# Substitutions in a helical minibinder against a streptococcal cyclophilin-like protein

The starting design is a 74-residue minibinder that lays two helices across strands and loops of its target, a cyclophilin-like domain-containing protein from Streptococcus. All structures and effects on binding described here come from computational prediction rather than laboratory testing.

Target sequence: MAFLVTIAGESFELILENNASAKAFAKLLPLELDMADVNGNEKFYLLADHLPRKEKCSCSIKTGDLLLCQTNELTFFYDDCKTCFKYTYLGHIKDTTNFSKSMAGKNVTVVFEEK

Starting design: SKVSEEELEKVEEQLKEIINERYEELKDEVKEKLKDMSEEEQEEVVEELYKERIARKAPILAEQLINRIEKENQ

The predicted pose of the binder on its target:
Amino acid sequence: MAFLVTIAGESFELILENNASAKAFAKLLPLELDMADVNGNEKFYLLADHLPRKEKCSCSIKTGDLLLCQTNELTFFYDDCKTCFKYTYLGHIKDTTNFSKSMAGKNVTVVFEEK
Amino acid sequence: SKVSEEELEKVEEQLKEIINERYEELKDEVKEKLKDMSEEEQEEVVEELYKERIARKAPILAEQLINRIEKENQ
Repeated sequence: MAFLVTIAGESFELILENNASAKAFAKLLPLELDMADVNGNEKFYLLADHLPRKEKCSCSIKTGDLLLCQTNELTFFYDDCKTCFKYTYLGHIKDTTNFSKSMAGKNVTVVFEEK
Repeated sequence: SKVSEEELEKVEEQLKEIINERYEELKDEVKEKLKDMSEEEQEEVVEELYKERIARKAPILAEQLINRIEKENQ
């Protein structure tokens, strides 16, 4: 199922994983989130809902990866990450051209919706 | 402010629970993965990772919890 992510008027296609966590996230849509910057490489939002978690090693985090830390920490990377930690993989941005530029700034509004 | 003292106290309690839960999980992860290290060495690793992963997020968590209550009160 195709999903749309809109940041600062720019739209990106989000491909969600076929797992319980990603399916639970999809049921929350549409979402309009004011996401905060962390470490200059990720945007963060504490979800009001708790989702299933199935954590794995994070050694391959790439720009455009959408992750869940714990049960409710939504994490959207906009740069490649070399720090290893555990997370549940929710999905990724299909074409990351201009994605990092759209994520510039401290807080950005990110809209998640079904196409 | 659009948030009462009672609501702020609940945010503080919720934040403490979140941070403590994540800290305990971090300790368990370090104990499991680095069980050949001494407890003292494990504690040093836990403190380093706490600062990197948990402490940096604490102000952001507080802000987002407060903002959620403010939206609910509108």

On the binder's first helix, Arg22 forms a salt bridge with target Glu73. On the second, Ile60, Leu61 and Leu65 cover a nonpolar patch around target Phe44 and Leu46, while Gln64 and Arg68 hydrogen-bond to the neighbouring target backbone.

## 1. Positions 18, 56 and 64

With arginine in place of Ile18, proline in place of Arg56 and arginine in place of Gln64, predicted affinity falls sharply. The pose shifts, and Arg18 takes over the salt bridge to target Glu73 from Arg22. Position 56 loses its hydrogen bond to target Asn39, and position 64 its bonds to the target backbone. Any of these changes could contribute, and the starting design stands.

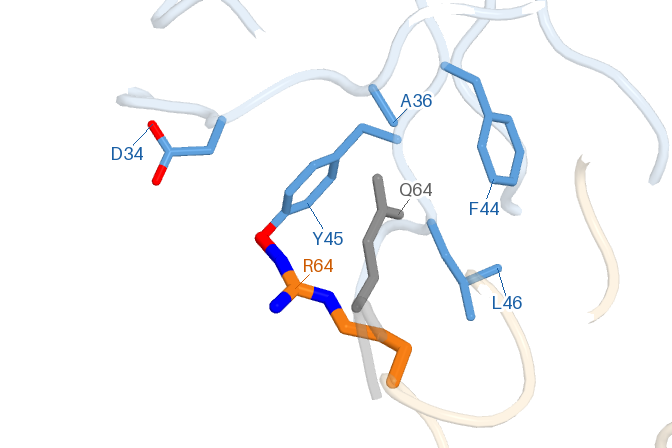
Arginine (orange) in place of Gln64 (gray), with target Phe44, Tyr45 and Leu46 in blue. The close-ups each come from a single predicted structure, whose polar contacts are dashed; the text goes by what most predictions agree on, which may be fewer bonds.

## 2. Positions 22 and 53

Introduced into the starting design, asparagine in place of Arg22 and leucine in place of Arg53 produce little net change in predicted binding. Asn22 keeps only a hydrogen bond to target Glu73, and Leu53 gives up the bond to the backbone of target Cys84. New packing by binder Ile18 and Leu26 may compensate. Neither substitution is kept.

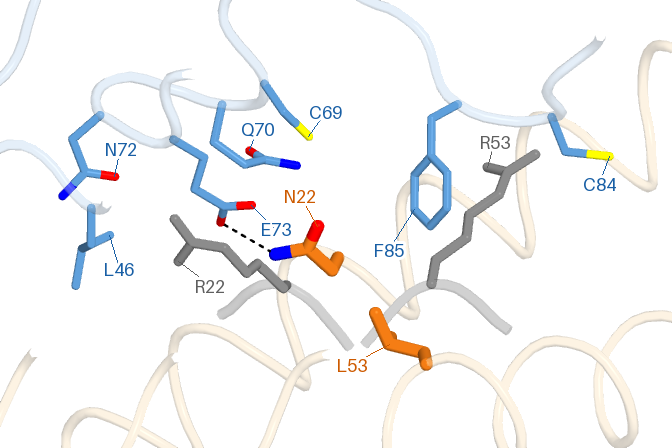
Asparagine in place of Arg22 and leucine in place of Arg53, with target Glu73, Cys84 and Phe85.

## 3. Positions 33 and 68

As a result of tryptophan in place of Lys33 and phenylalanine in place of Arg68, much predicted affinity is lost. Lys33 ordinarily sits near the like charge of target Lys86, while Arg68 donates a hydrogen bond to the backbone of target Leu46. The variant cannot be placed reliably on the target, so its contacts offer no explanation.

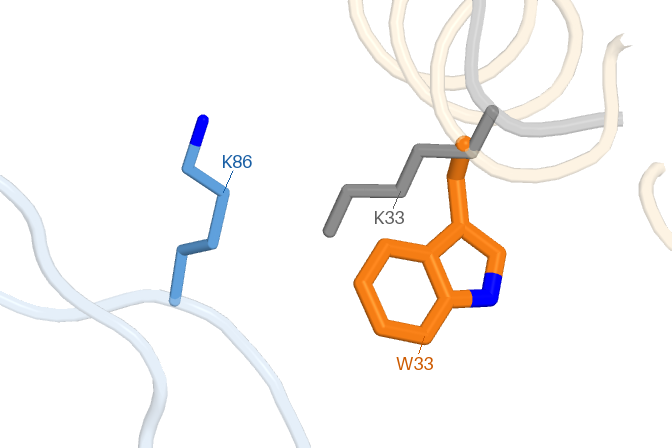
Tryptophan in place of Lys33, laid onto the earlier design's pose, with target Lys86.

## 4. Positions 57 and 64

With tryptophan in place of Lys57 and aspartate in place of Gln64, the modelled association seems to deteriorate greatly, and no dependable pose emerges. Tryptophan cannot reproduce the lysine's salt bridge to target Glu73. Aspartate is shorter than glutamine and would bring a negative charge against target Phe44 and Tyr45, plausibly at a cost.

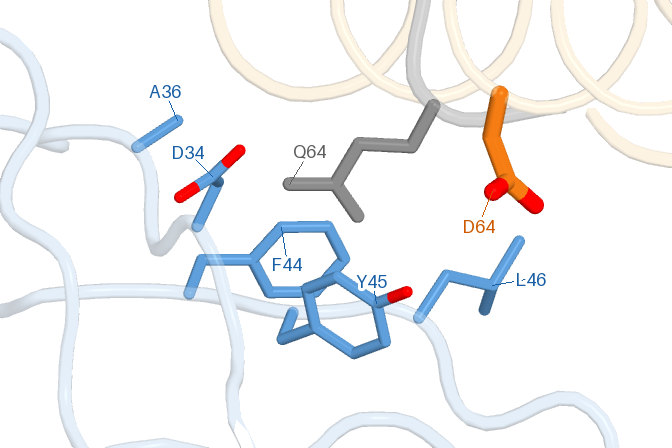
Aspartate in place of Gln64, with target Asp34, Phe44, Tyr45 and Leu46.

## 5. Positions 8, 22 and 68

After the introduction of lysine in place of Leu8, asparagine in place of Arg22 and glutamate in place of Arg68, predicted binding deteriorates severely, leaving the pose uncertain. Leu8 has no steady target contact, and Asn22 is tolerated in trial 2. Suspicion therefore falls on Glu68, which reverses the charge beside the backbone of target Leu46, although its effect is not isolated.

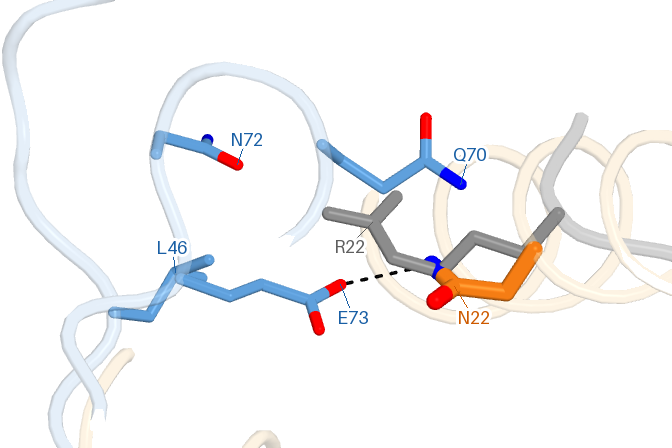
Asparagine in place of Arg22, with target Gln70, Asn72 and Glu73.

## 6. Positions 22, 53 and 61

Together, methionine in place of Arg22, glutamine in place of Arg53 and isoleucine in place of Leu61 strengthen the predicted interaction. Met22 rests against target Glu73 without a salt bridge, while Gln53 and Ile61 retain contact with target Phe85 and Phe44, respectively. Binder Lys57 switches its salt bridge from target Glu73 to Glu42 and meets target Val38, and Leu26 reaches target Phe85. The added packing may outweigh the lost polar bonds. All three substitutions are carried forward.

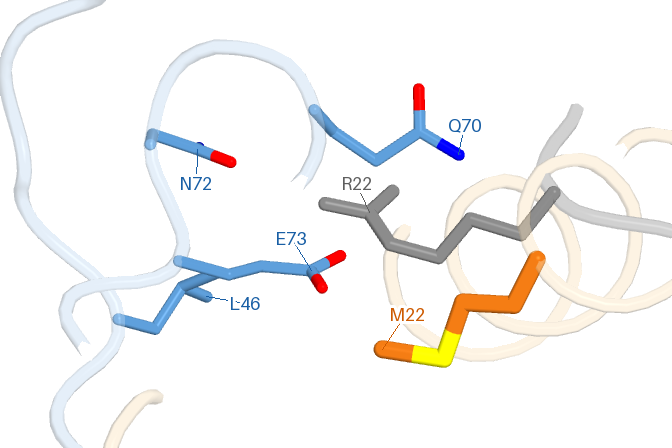
Methionine in place of Arg22, with target Gln70, Asn72 and Glu73.

## 7. Positions 29, 57 and 64

With phenylalanine in place of Glu29, alanine in place of Lys57 and tyrosine in place of Gln64, computed affinity falls steeply, and the binder finds no convincing placement. Alanine can neither pair with target Glu42 nor span target Val38 and Phe44 as lysine does. That loss is a plausible cause, though either new ring could also fit poorly.

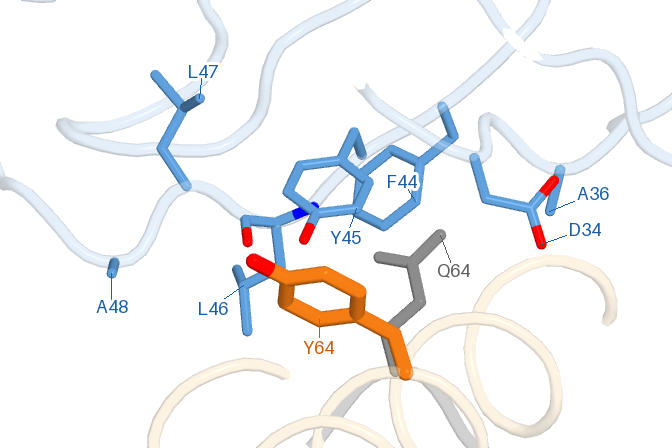
Tyrosine in place of Gln64, laid onto the earlier design's pose, with target Phe44, Tyr45 and Leu46.

## 8. Positions 10, 53 and 68

Introduced into the best design so far, glutamate in place of Lys10, isoleucine in place of Gln53 and glutamate in place of Arg68 produce a large loss in predicted binding. No trustworthy pose results. Beforehand, Lys10 has no steady partner and Gln53 lies against target Phe85. The recurrence of Glu68 suggests that an acid is unwelcome near the backbone carbonyl of target Leu46.

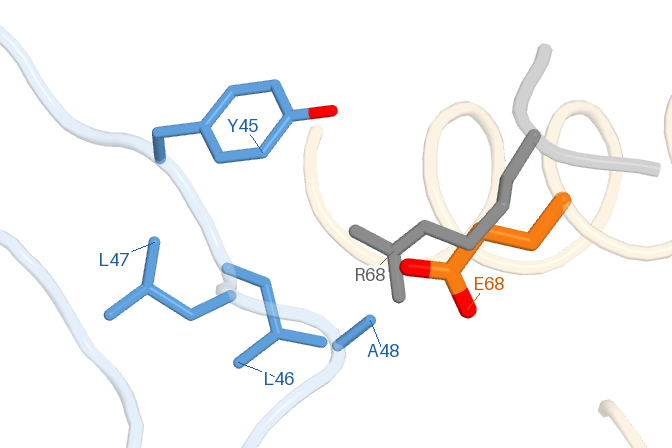
Glutamate in place of Arg68, with target Tyr45, Leu46 and Ala48.

## 9. Positions 25 and 29

As a result of serine in place of Glu25 and valine in place of Glu29, predicted affinity is gained. Ser25 gives up a salt bridge to target Arg53, but removes a like charge near target Glu55 and touches target Lys86. Val29 trades a backbone hydrogen bond for broader packing across target Cys57, Cys84, Phe85 and Lys86, a largely nonpolar patch that probably suits valine better. Binder Asp28 now pairs with target Lys86, and Glu32 and Lys33 reach target Cys57. Both substitutions are kept.

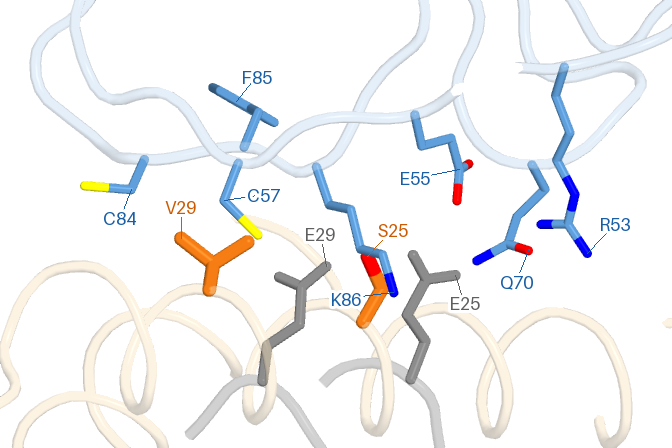
Valine in place of Glu29 and serine in place of Glu25, with target Glu55, Cys57, Phe85 and Lys86.

## 10. Positions 18 and 29

With asparagine in place of Ile18 and methionine in place of Val29, the modelled association seems to deteriorate. Asn18 exchanges packing against target Leu46 for hydrogen bonds to target Asn72 and Glu73. Of the valine's partners, Met29 retains only target Cys84, and the salt bridge from binder Asp28 disappears. A compact side chain may fit this patch better than a long one.

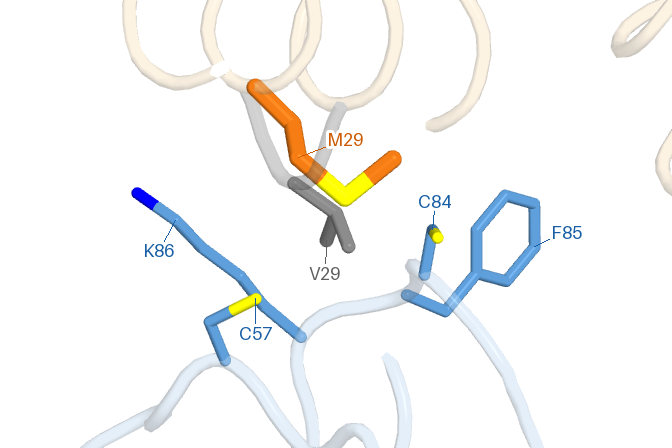
Methionine in place of Val29, with target Cys57, Cys84, Phe85 and Lys86.

## 11. Positions 22 and 65

Predicted binding deteriorates after the introduction of leucine in place of Met22 and phenylalanine in place of Leu65. They keep their respective partners, target Glu73 and Leu46, and Leu22 adds target Phe85. The cost may lie elsewhere: binder Glu32 and Lys33 lose interactions with target Cys57, and Lys57 swings from target Glu42 back to Glu73.

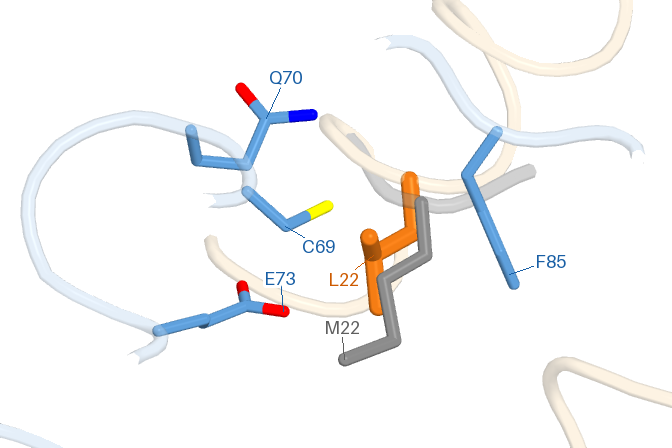
Leucine in place of Met22, with target Glu73 and Phe85.

## 12. Positions 21, 25 and 28

Alanine in place of Glu21, aspartate in place of Ser25 and glutamate in place of Asp28 leave the predicted interaction much as it is. Ala21 preserves a main-chain bond to target Gln70, and Glu28 the salt bridge to target Lys86. Asp25 bonds to both, but restores a negative charge near target Glu55, perhaps cancelling the benefit. The set is not adopted.

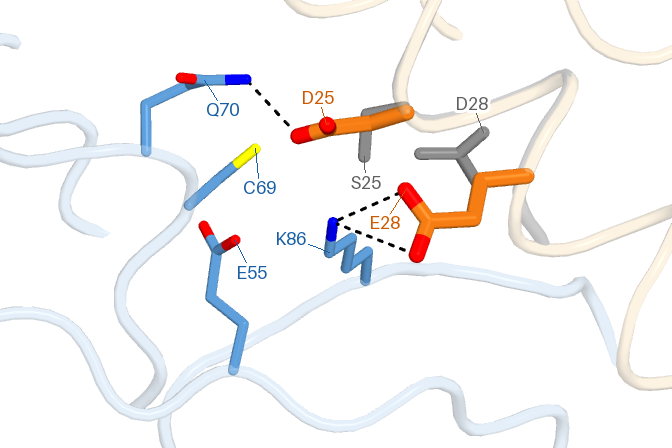
Aspartate in place of Ser25 and glutamate in place of Asp28, with target Glu55, Gln70 and Lys86.

## 13. Positions 18, 60 and 64

With arginine in place of Ile18, serine in place of Ile60 and alanine in place of Gln64, predicted affinity drops heavily, and the complex has no reliable arrangement. The original side chains cover target Ala36, Phe44, Tyr45 and Leu46. Shortening two and charging the third probably leaves this nonpolar surface poorly matched.

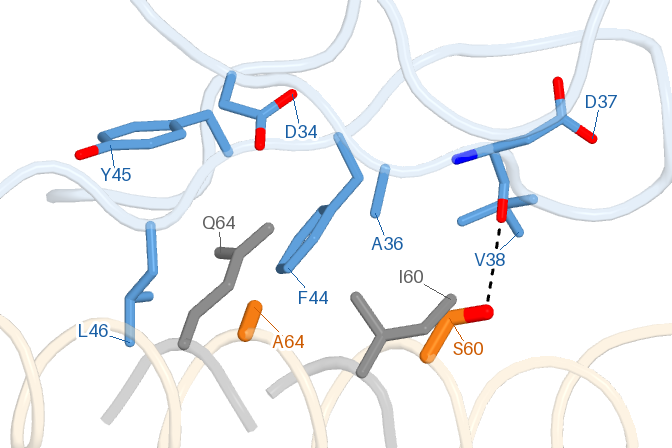
Alanine in place of Gln64 and serine in place of Ile60, with target Ala36, Phe44 and Tyr45.

## 14. Positions 33 and 68

In the best design so far, methionine in place of Lys33 and alanine in place of Arg68 produce no appreciable change in computed binding. Met33 loses the bond to the backbone of target Cys57 but adds packing against target Cys84. Ala68 makes no steady contact, so the arginine's hydrogen bond appears dispensable, or at least compensated. Neither substitution is retained.

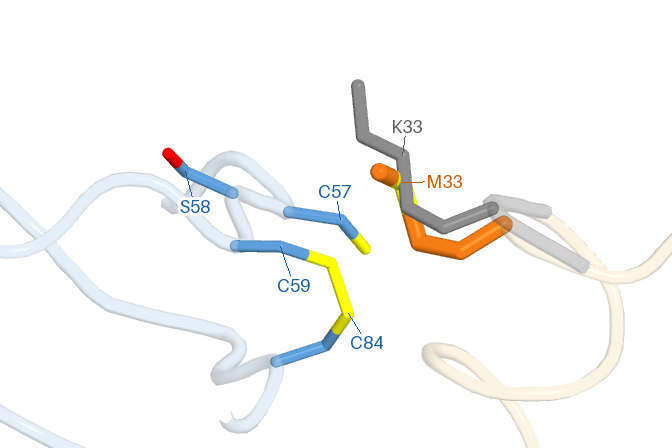
Methionine in place of Lys33, with target Cys57, Cys59 and Cys84.

## 15. Positions 33, 56 and 64

As a result of tyrosine in place of Lys33, lysine in place of Arg56 and methionine in place of Gln64, predicted affinity is neither clearly gained nor lost. Tyr33 and Lys56 preserve hydrogen bonds to target Cys57 and Asn39, respectively. Met64 lacks the glutamine's bonds but lies along target Phe44, Tyr45 and Leu46, suggesting that packing can stand in for them. The best design so far is unchanged.

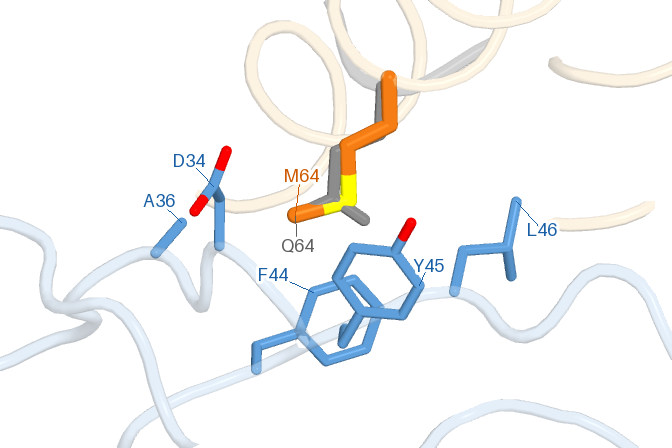
Methionine in place of Gln64, with target Phe44, Tyr45 and Leu46.

## 16. Positions 21, 24 and 56

With alanine in place of Glu21, isoleucine in place of Glu24 and proline in place of Arg56, the modelled association seems to improve. Local contacts do not explain this: Ala21 keeps its main-chain bond, Ile24 has no steady partner, and Pro56 only grazes target Val38 and Asn39, losing a hydrogen bond. The gain may be indirect, since binder Leu26 and Ile54 now meet target Phe85, and Ile60 regains target Phe44. All three substitutions are carried forward.

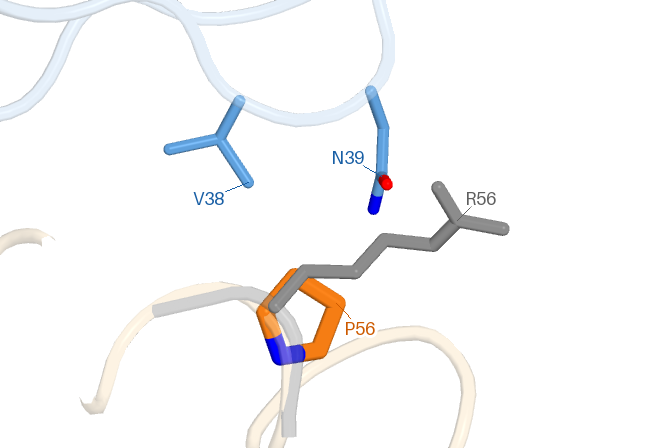
Proline in place of Arg56, with target Val38 and Asn39.

## 17. Positions 52, 56 and 60

After the introduction of serine in place of Glu52, isoleucine in place of Pro56 and valine in place of Ile60, predicted binding deteriorates. Ile56 sits more fully against target Val38 and Asn39, and Val60 keeps the isoleucine's partners. However, position 52 loses its main-chain bond to target Asn39, and binder Lys57 leaves target Phe44, which may outweigh the new packing.

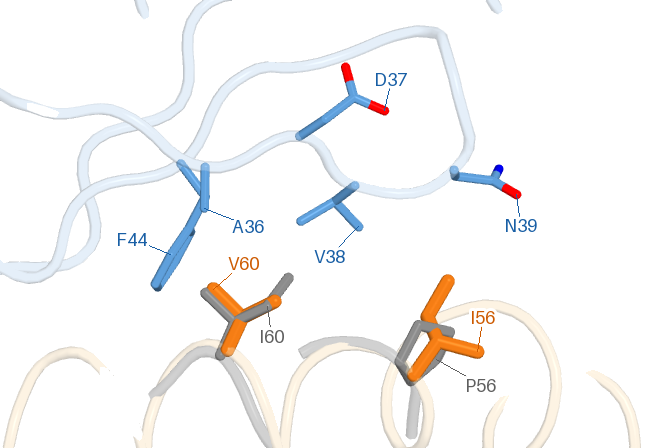
Valine in place of Ile60 and isoleucine in place of Pro56, with target Ala36, Val38, Asn39 and Phe44.

## 18. Positions 29, 53 and 68

Glutamate in place of Val29, leucine in place of Gln53 and glutamate in place of Arg68 greatly weaken the predicted interaction. Glu29 gains a salt bridge to target Lys86 but loses target Cys57 and Phe85, although Leu53 contacts that ring. Glu68 abandons target Leu46 and Ala48 and merely brushes target Tyr45. Earlier trials make both acids plausible causes.

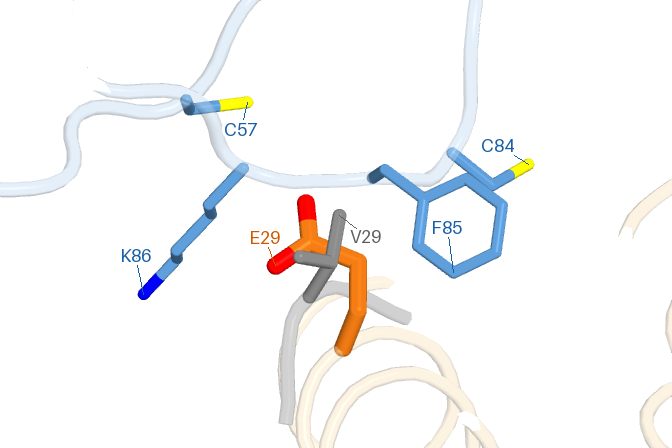
Glutamate in place of Val29, with target Cys57, Cys84, Phe85 and Lys86.

## 19. Positions 21, 60 and 68

With tyrosine in place of Ala21, lysine in place of Ile60 and tyrosine in place of Arg68, computed affinity falls sharply. Each new side chain forms hydrogen bonds with the target, yet position 60 no longer covers target Phe44, and binder Gln64 loses its bond to that residue's backbone. Added polar contacts apparently cannot make up for disturbing this patch.

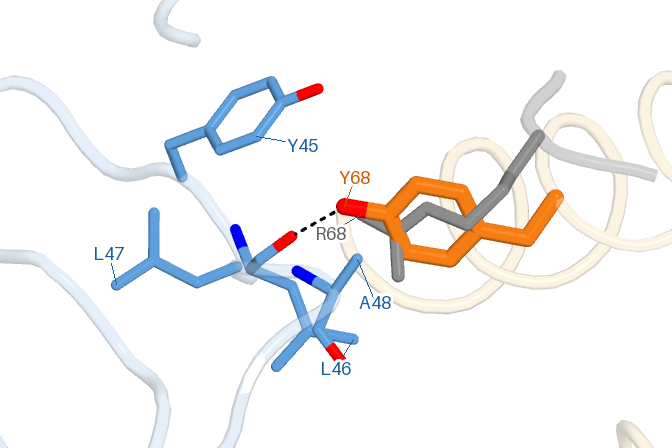
Tyrosine in place of Arg68, with target Tyr45, Leu46 and Ala48.

## The resulting design and the target's preferences

The best design overall comes from trial 16 and includes the substitutions of trials 6 and 9. It is predicted to bind far better than the starting design, with a confidently modelled interface.

Final design: SKVSEEELEKVEEQLKEIINAMYISLKDVVKEKLKDMSEEEQEEVVEELYKEQIAPKAPIIAEQLINRIEKENQ

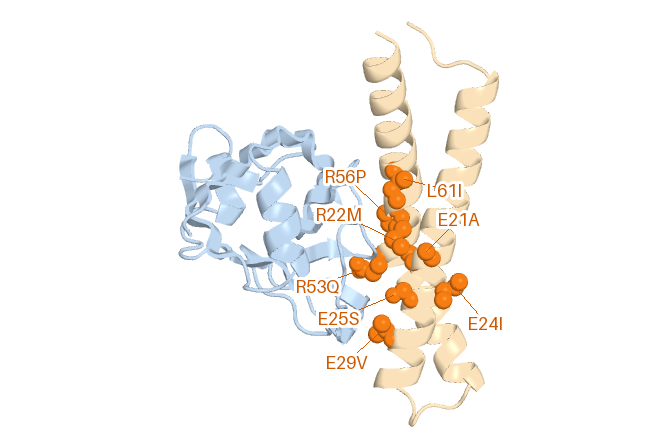
The final complex, with the target pale blue, the binder pale orange and side chains that differ from the start as orange spheres.

The predictions favor nonpolar cover over two target patches. The first, formed by Ala36, Phe44 and Leu46, takes aliphatic side chains from binder Ile18, Ile60, Ile61 and Leu65. The second, around target Cys57, Cys84 and Phe85, takes compact binder Val29, supported by Leu26 and Ile54.

Around these patches, the favored binder has Lys57 paired with target Glu42, Met22 against target Glu73, a small neutral residue at 25, and main-chain bonds from positions 21 and 52 to target Gln70 and Asn39. Position 64 suits a long, neutral, flexible side chain, either glutamine or methionine. Position 33 accepts several types, and 68 accepts arginine or alanine.

The predictions disfavor glutamate or aromatic residues at binder position 68, glutamate or methionine at 29, polar or charged residues at 18 and 60, charge at 64, and removal of Lys57. Because every trial combines substitutions, each of these preferences remains an inference.